# Substitutions in a minibinder against a Halobacteriovorax N-acetyltransferase domain-containing protein

Target sequence: MIIKSLVLGEVSAENLEHLQELDESYFPFPWSEQLWERARLNKDYFAFFDPQCHGFAIFLLSPLDKLAHLTKIVVNPKFRKKGYGAAILNASHSHFRVLGIERCILEVEVGNRSAIALYERHDYKKIHLKKNFYSNGADAHIMEKHL

Starting minibinder, 86 residues: SYEEEVREMLERIRRSPRLRRVYELLLKYGGGVDEDQAAEWLFFAVRFSSPESAALYLVDQLERSAGISPAEADRALDEILAVFRE

Predicted complex (target, then binder):
Amino acid sequence: MIIKSLVLGEVSAENLEHLQELDESYFPFPWSEQLWERARLNKDYFAFFDPQCHGFAIFLLSPLDKLAHLTKIVVNPKFRKKGYGAAILNASHSHFRVLGIERCILEVEVGNRSAIALYERHDYKKIHLKKNFYSNGADAHIMEKHL
Amino acid sequence: SYEEEVREMLERIRRSPRLRRVYELLLKYGGGVDEDQAAEWLFFAVRFSSPESAALYLVDQLERSAGISPAEADRALDEILAVFRE
């Protein structure tokens, strides 16, 4: 499975529209159009997605701290359990190793068992629990992978 | 350790007018966000290489934690970025 790996500002207008549609439709905390535009102006935002835009992830990098923060990951429900999430994570981790990134970190709702299982299969480990982190009162696991 | 780093950030907030102003913006938009949570967010934010990355990270945290509106997120981003650029 081929995954495109780009600075967010380099994503074509056509592909960007598809990523925004996935975000609005399926991510719990979608960005506004303005936030998407501001993020595209930032060279530290990276996008990883399949060519048909069945799924994507956005990472924010801190090169000085050699850190990548998984900001969002979305797979269209029609294409779940077909390896898109795994492929996107593998491609991102490979890309970050080339860039000299040493750690990836994320937050995940404690009840999101499928996402937690995906992250654990990719060697993310729970390092902290944040109580009432989400606006709906749900707790978050903080998970970390060393590259 | 995480606890030591959060405590250090709380002390930095007390000593730094700029960090204190960003912290106050997090409280303003976060609707009473926990002091420790705000300090943790600032701990991560100052690790980013640019004011823009730091501000975008903080706004993303506010959206998740406080459910602020798109208009509030845009205003928060502008205000936070202005403080970081001073």

The site on this N-acetyltransferase domain-containing protein spans helices, strands and loops, mixing aromatic target residues (Phe29, Trp31, Tyr45, Phe133) with charged ones (Arg38, Asp44, Asp65, Lys130). The binder meets it mainly through helices 3 to 5 and the loop after helix 3. All structures and binding effects are computed, not measured. Each mutant is compared with the baseline, the best design so far, and residues belong to the binder unless assigned to the target.

1. If Tyr2→Gln + Leu77→Ala is introduced, the predicted verdict for binding is improvement. In helix 1, Gln2 rests against target His128 as tyrosine did. In helix 5, Ala77 keeps target Arg38 within reach but loses target Leu35. These contacts do not explain the gain. Both substitutions enter the baseline.

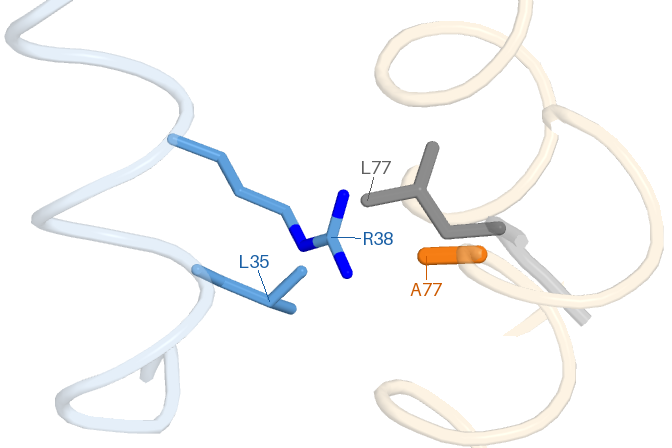
Leu77→Ala beside target Leu35 and Arg38, with the old side chain gray, the new one orange and target residues blue. In every panel, a dashed line is a polar contact in that particular model; some don't hold up in repeat predictions, and the text doesn't count them.

2. Once Phe48→His + Asp78→Ile is introduced, the modelled interaction weakens sharply. In the baseline, loop residue Phe48 lies against target Leu60, Leu61 and Ser62, while Asp78 in helix 5 forms a salt bridge with target Arg38. The mutant cannot be placed reliably, so blaming the more polar ring or the missing charge is conjecture. Neither is kept.

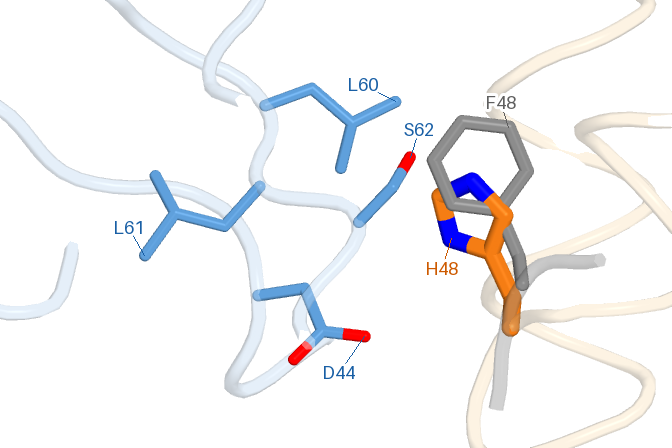
Phe48→His with target Asp44, Leu60, Leu61 and Ser62.

3. It seems that Ser65→Leu + Asp74→Glu + Leu81→Lys is highly unfavorable to predicted binding, and the baseline stands. No dependable arrangement emerges. Leucine cannot reproduce the side-chain hydrogen bond from Ser65, in helix 4, to the backbone of target Phe133. In helix 5, lengthening Asp74 may disturb its bond to target Ser32, while Lys81 could bring positive charge near target Arg38.

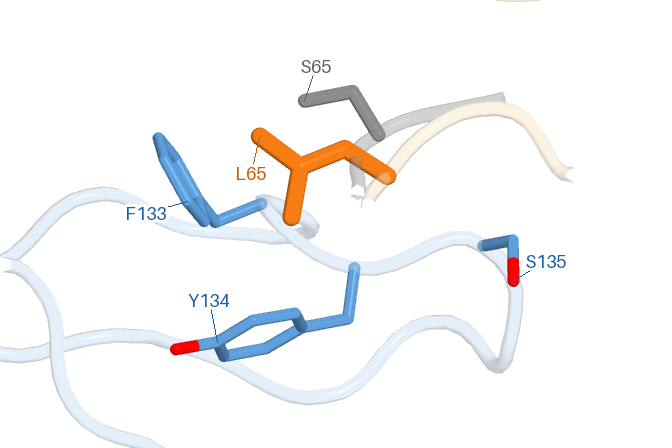
Ser65→Leu with target Phe133, Tyr134 and Ser135.

4. Consider Arg47→Tyr + Ser65→Tyr + Asp74→Thr, which greatly worsens computed binding and is discarded. Its geometry is uncertain, but tyrosine cannot preserve the salt bridge between Arg47, in helix 3, and target Asp65. The hydrogen bonds of Ser65 and Asp74 are again at risk, so several polar losses may contribute.

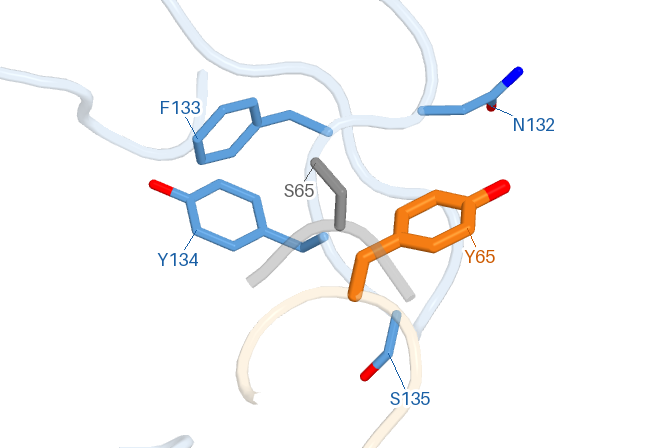
Ser65→Tyr with target Asn132, Phe133, Tyr134 and Ser135.

5. If Asp74→Asn + Asp78→Asn is introduced, the expected verdict is severe impairment. Both amides hydrogen-bond to target Arg38, but the salt bridge from position 78 disappears, and position 74 leaves target Ser32 and Gln34. Arg64 also loses target Phe133. Because shape hardly changes, negative charge on this part of helix 5 probably matters. Both aspartates stay.

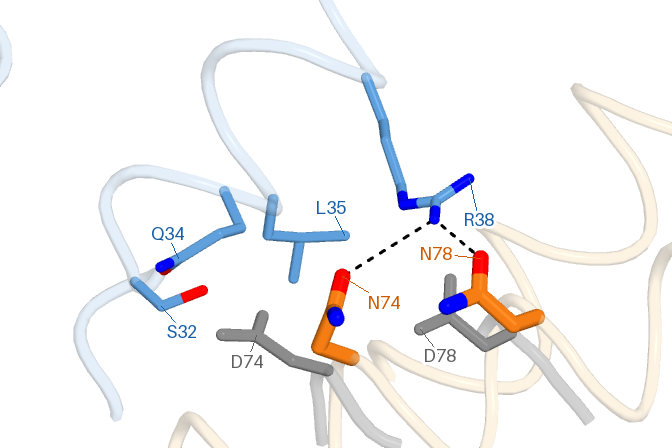
Asp74→Asn + Asp78→Asn with target Ser32, Gln34, Leu35 and Arg38.

6. Once Trp41→Val + Asp60→Tyr is introduced, the predicted interaction weakens greatly. Position 41, in helix 3, loses a marginal contact with target Phe133. In helix 4, Tyr60 exchanges aspartate's hydrogen bond to target Trp31 for one to the backbone of target Thr71, and Ser65 loses its bond to target Phe133. The new contact apparently cannot compensate, and the pair is dropped.

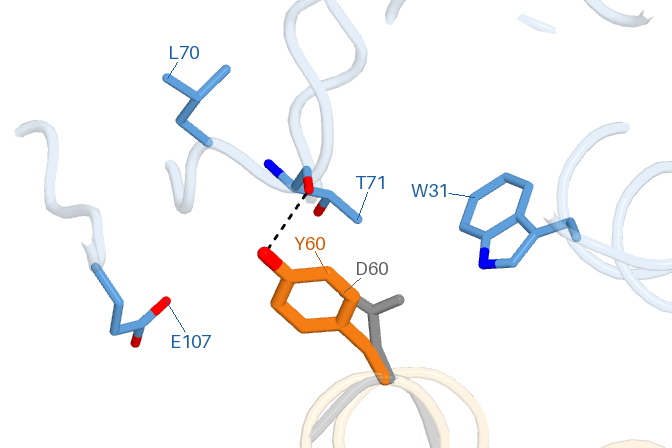
Asp60→Tyr with target Trp31, Leu70, Thr71 and Glu107.

7. It seems that Leu56→Phe + Asp60→Gln + Ala73→Trp is strongly unfavorable to modelled binding, leaving the baseline unchanged. Leu56, in helix 4, ordinarily nestles against target Arg38 and Tyr45, Asp60 bonds to target Trp31, and Ala73 grazes target Leu35. Enlarging all three might crowd the interface, although no trustworthy structure is available to show it.

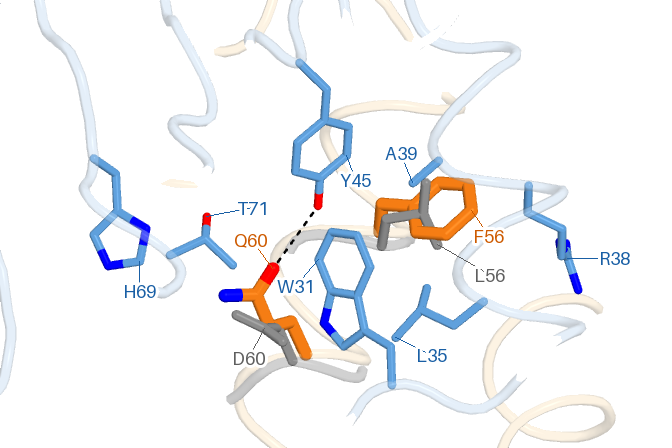
Leu56→Phe + Asp60→Gln with target Trp31, Leu35, Arg38 and Tyr45.

8. Consider Glu5→Ala + Gln37→Leu + Glu63→Gln, which improves predicted binding. Leu37, in helix 3, turns a glancing contact with target Phe133 into packing, as suits a nonpolar side chain beside a ring. Gln63, in helix 4, hydrogen-bonds to the backbone of target Pro30, offering a donor that glutamate lacks. Either could explain the gain, whereas position 5 makes no lasting target contact. All three are carried forward.

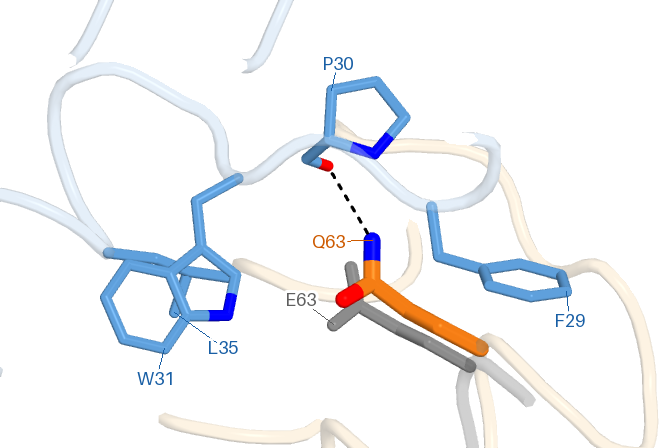
Glu63→Gln with target Phe29, Pro30, Trp31 and Leu35.

9. If Phe48→Ala + Gln63→Phe is introduced, the computed verdict is a large impairment. Ala48 no longer reaches target Leu60, Leu61 or Ser62. Phe63 settles against target Trp31 and Leu35 but forfeits the bond to target Pro30, and Asp60 stops packing against target Trp31. The added nonpolar contact seems insufficient to offset these losses, and the baseline holds.

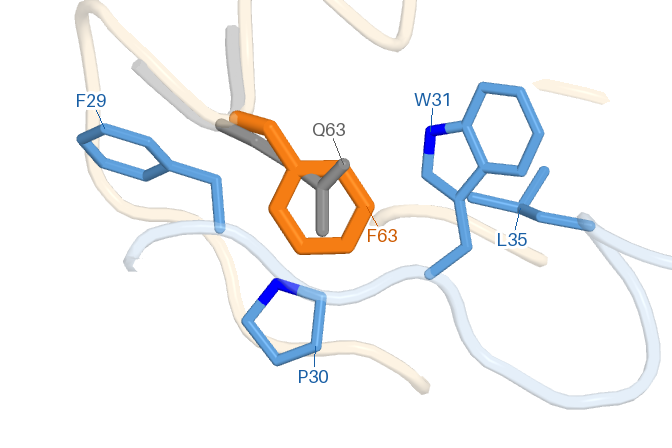
Gln63→Phe with target Phe29, Pro30, Trp31 and Leu35.

10. Once Phe48→Tyr + Glu52→Asn + Gln63→Tyr is introduced, the modelled interaction becomes much weaker. Tyr48 retains phenylalanine's partners, and Asn52, in helix 4, gains a hydrogen bond to target Asn42. However, Tyr63 abandons target Pro30 for target Leu35, while bonds from Ser53 to target Asp44 and from Ser65 to target Ser135 vanish. These losses may dominate, and nothing is retained.

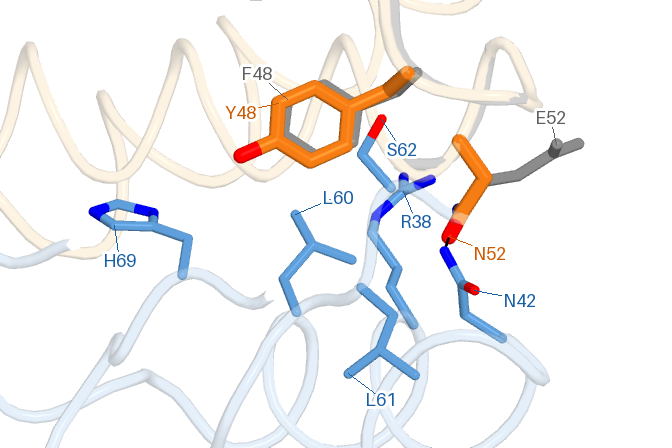
Phe48→Tyr + Glu52→Asn with target Asn42, Leu60, Leu61 and Ser62.

11. It seems that Ser53→Glu + Gln61→Met + Ser65→Ile, all in helix 4, is unfavorable to predicted binding. Where serine bonded to target Asn42 and Asp44, Glu53 brings a negative charge close to that aspartate, a plausible source of repulsion. Ile65 keeps its main-chain bond to target Ser135 but loses the hydrogen bond to target Phe133, and position 61 remains peripheral. The mutant is set aside.

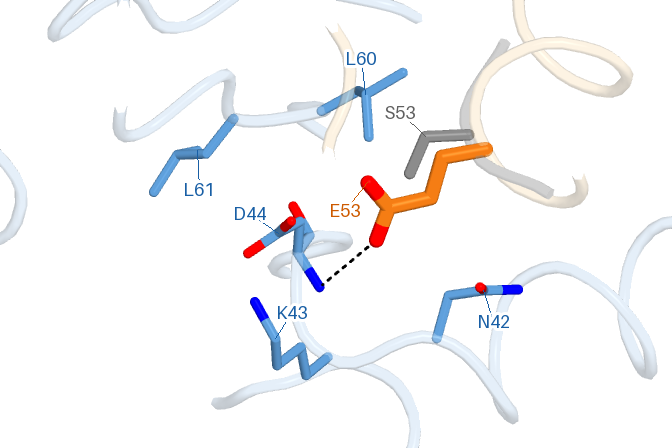
Ser53→Glu with target Asn42, Lys43, Asp44 and Leu60.

12. Consider Asp60→Ile + Arg64→Tyr, which worsens computed binding and is not adopted. Ile60 touches target Trp31 and Thr71 but cannot hydrogen-bond to the indole. Tyr64, a turn further along helix 4, preserves arginine's contacts, including target Phe29, Phe133 and Tyr134, and adds target Phe27. The extra packing may be worth less than the lost bond or arginine's charge among these rings.

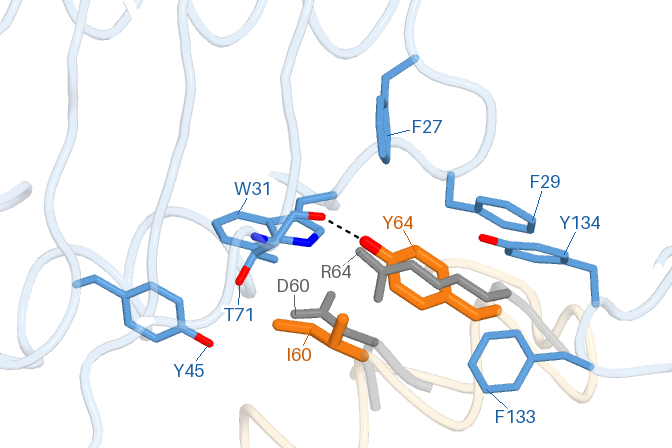
Asp60→Ile + Arg64→Tyr with target Phe27, Phe29, Trp31, Thr71, Phe133 and Tyr134.

13. If Arg47→Thr + Asp74→Tyr is introduced, the predicted verdict is major impairment. Thr47 replaces the salt bridge to target Asp65 with a hydrogen bond. Tyr74 spreads across target Gln34, Leu35 and Arg38 but gives up target Ser32. Contacts also appear elsewhere, suggesting that the original charges count for more than added surface. The baseline remains.

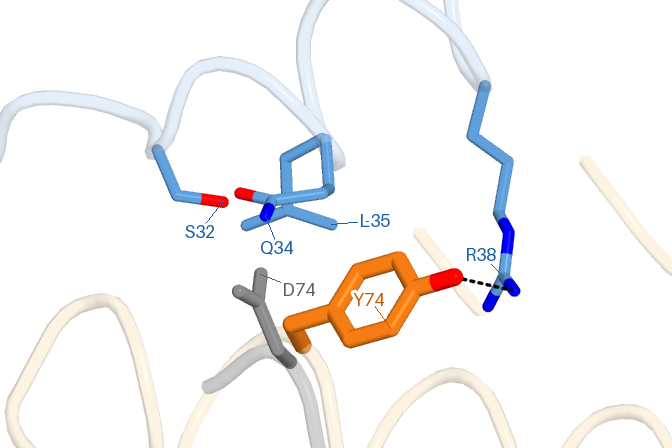
Asp74→Tyr with target Ser32, Gln34, Leu35 and Arg38.

14. Once Phe48→Trp + Leu56→Tyr + Val59→Leu is introduced, the interaction is expected to weaken drastically. Trp48 extends to target Leu67 and His69, Tyr56 bonds to the backbone of target Arg38, and position 59 loses its faint contact with target Leu35. Salt bridges from Glu40 to target Lys130 and from Arg47 to target Asp65 break, perhaps because the bulk shifts the binder. None is carried forward.

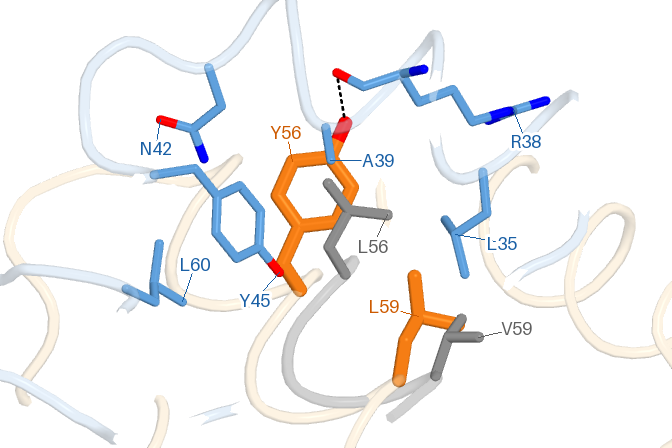
Leu56→Tyr + Val59→Leu with target Leu35, Arg38, Asn42 and Tyr45.

15. It seems that Phe48→Ile + Pro70→Lys is favorable to modelled binding. Ile48 contacts only target Leu60, while nearby Ser50 gains hydrogen bonds to target Asn42 and Asp44. In helix 5, where proline merely skimmed target Ser32, Lys70 lies along target Pro30 and Ser32 and forms a salt bridge with target Glu24. These polar gains may outweigh the reduced packing at position 48, though neither substitution is tested alone. Both join the baseline.

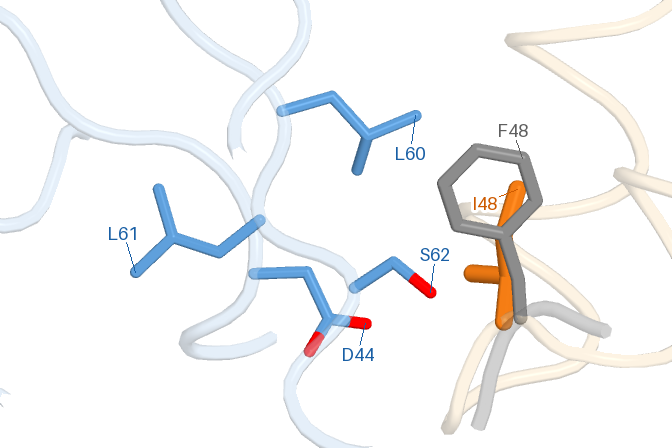
Phe48→Ile with target Asp44, Leu60, Leu61 and Ser62.

16. Consider Gln2→Leu + Gln63→Tyr + Arg64→Trp, which worsens predicted binding and is not kept. Leu2 loses target His128, whereas Tyr63 here preserves the bond to target Pro30. Trp64 stays among the target's aromatic rings but lacks the hydrogen bond to the backbone of target Thr71, and Leu37 loses target Phe133. Any of these losses could contribute.

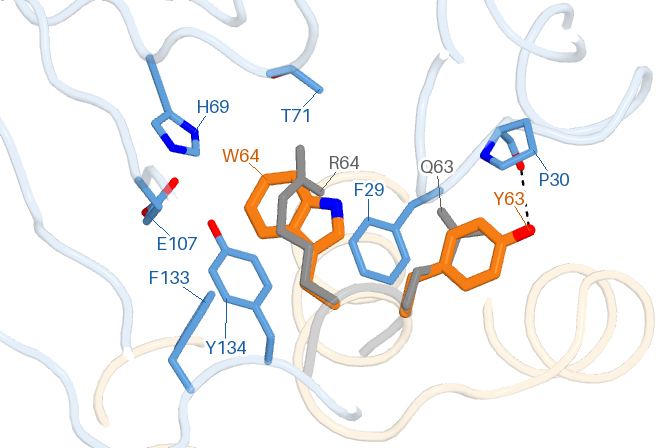
Gln63→Tyr + Arg64→Trp with target Phe29, Pro30, Thr71, Phe133 and Tyr134.

The best design is mutant 15, which carries Tyr2→Gln + Glu5→Ala + Gln37→Leu + Phe48→Ile + Glu63→Gln + Pro70→Lys + Leu77→Ala. Its interface is confidently modelled, and its predicted binding is far better than that of the starting design.

Final sequence: SQEEAVREMLERIRRSPRLRRVYELLLKYGGGVDEDLAAEWLFFAVRISSPESAALYLVDQLQRSAGISKAEADRAADEILAVFRE

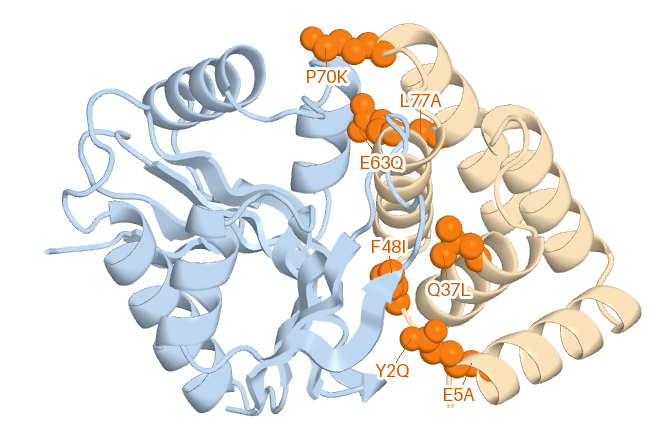
The final complex, with the target pale blue, the binder pale orange and side chains differing from the start as orange spheres.

Since every mutant combines substitutions, preferences at single positions are inferences. Along helix 4, the predictions favor small hydrogen-bonding serines at 53 and 65, an aliphatic Leu56 against target Tyr45, Asp60 bonded to target Trp31, an amide at 63 for the backbone of target Pro30, and Arg64 among the target's aromatic rings. Moderately sized nonpolar side chains at 37 and 48 suit target Phe133 and Leu60, respectively.

Around this core, the predictions favor complementary charges: Glu40 with target Lys130, Arg47 with target Asp65, Lys70 with target Glu24 and Asp78 with target Arg38, alongside Asp74 bonded to target Ser32. They disfavor neutralizing the helix 5 aspartates, placing an acid at 53 beside target Asp44, enlarging Ser65, and introducing aromatic rings at 56, 60, 63 or 64, even where those rings touch more of the target.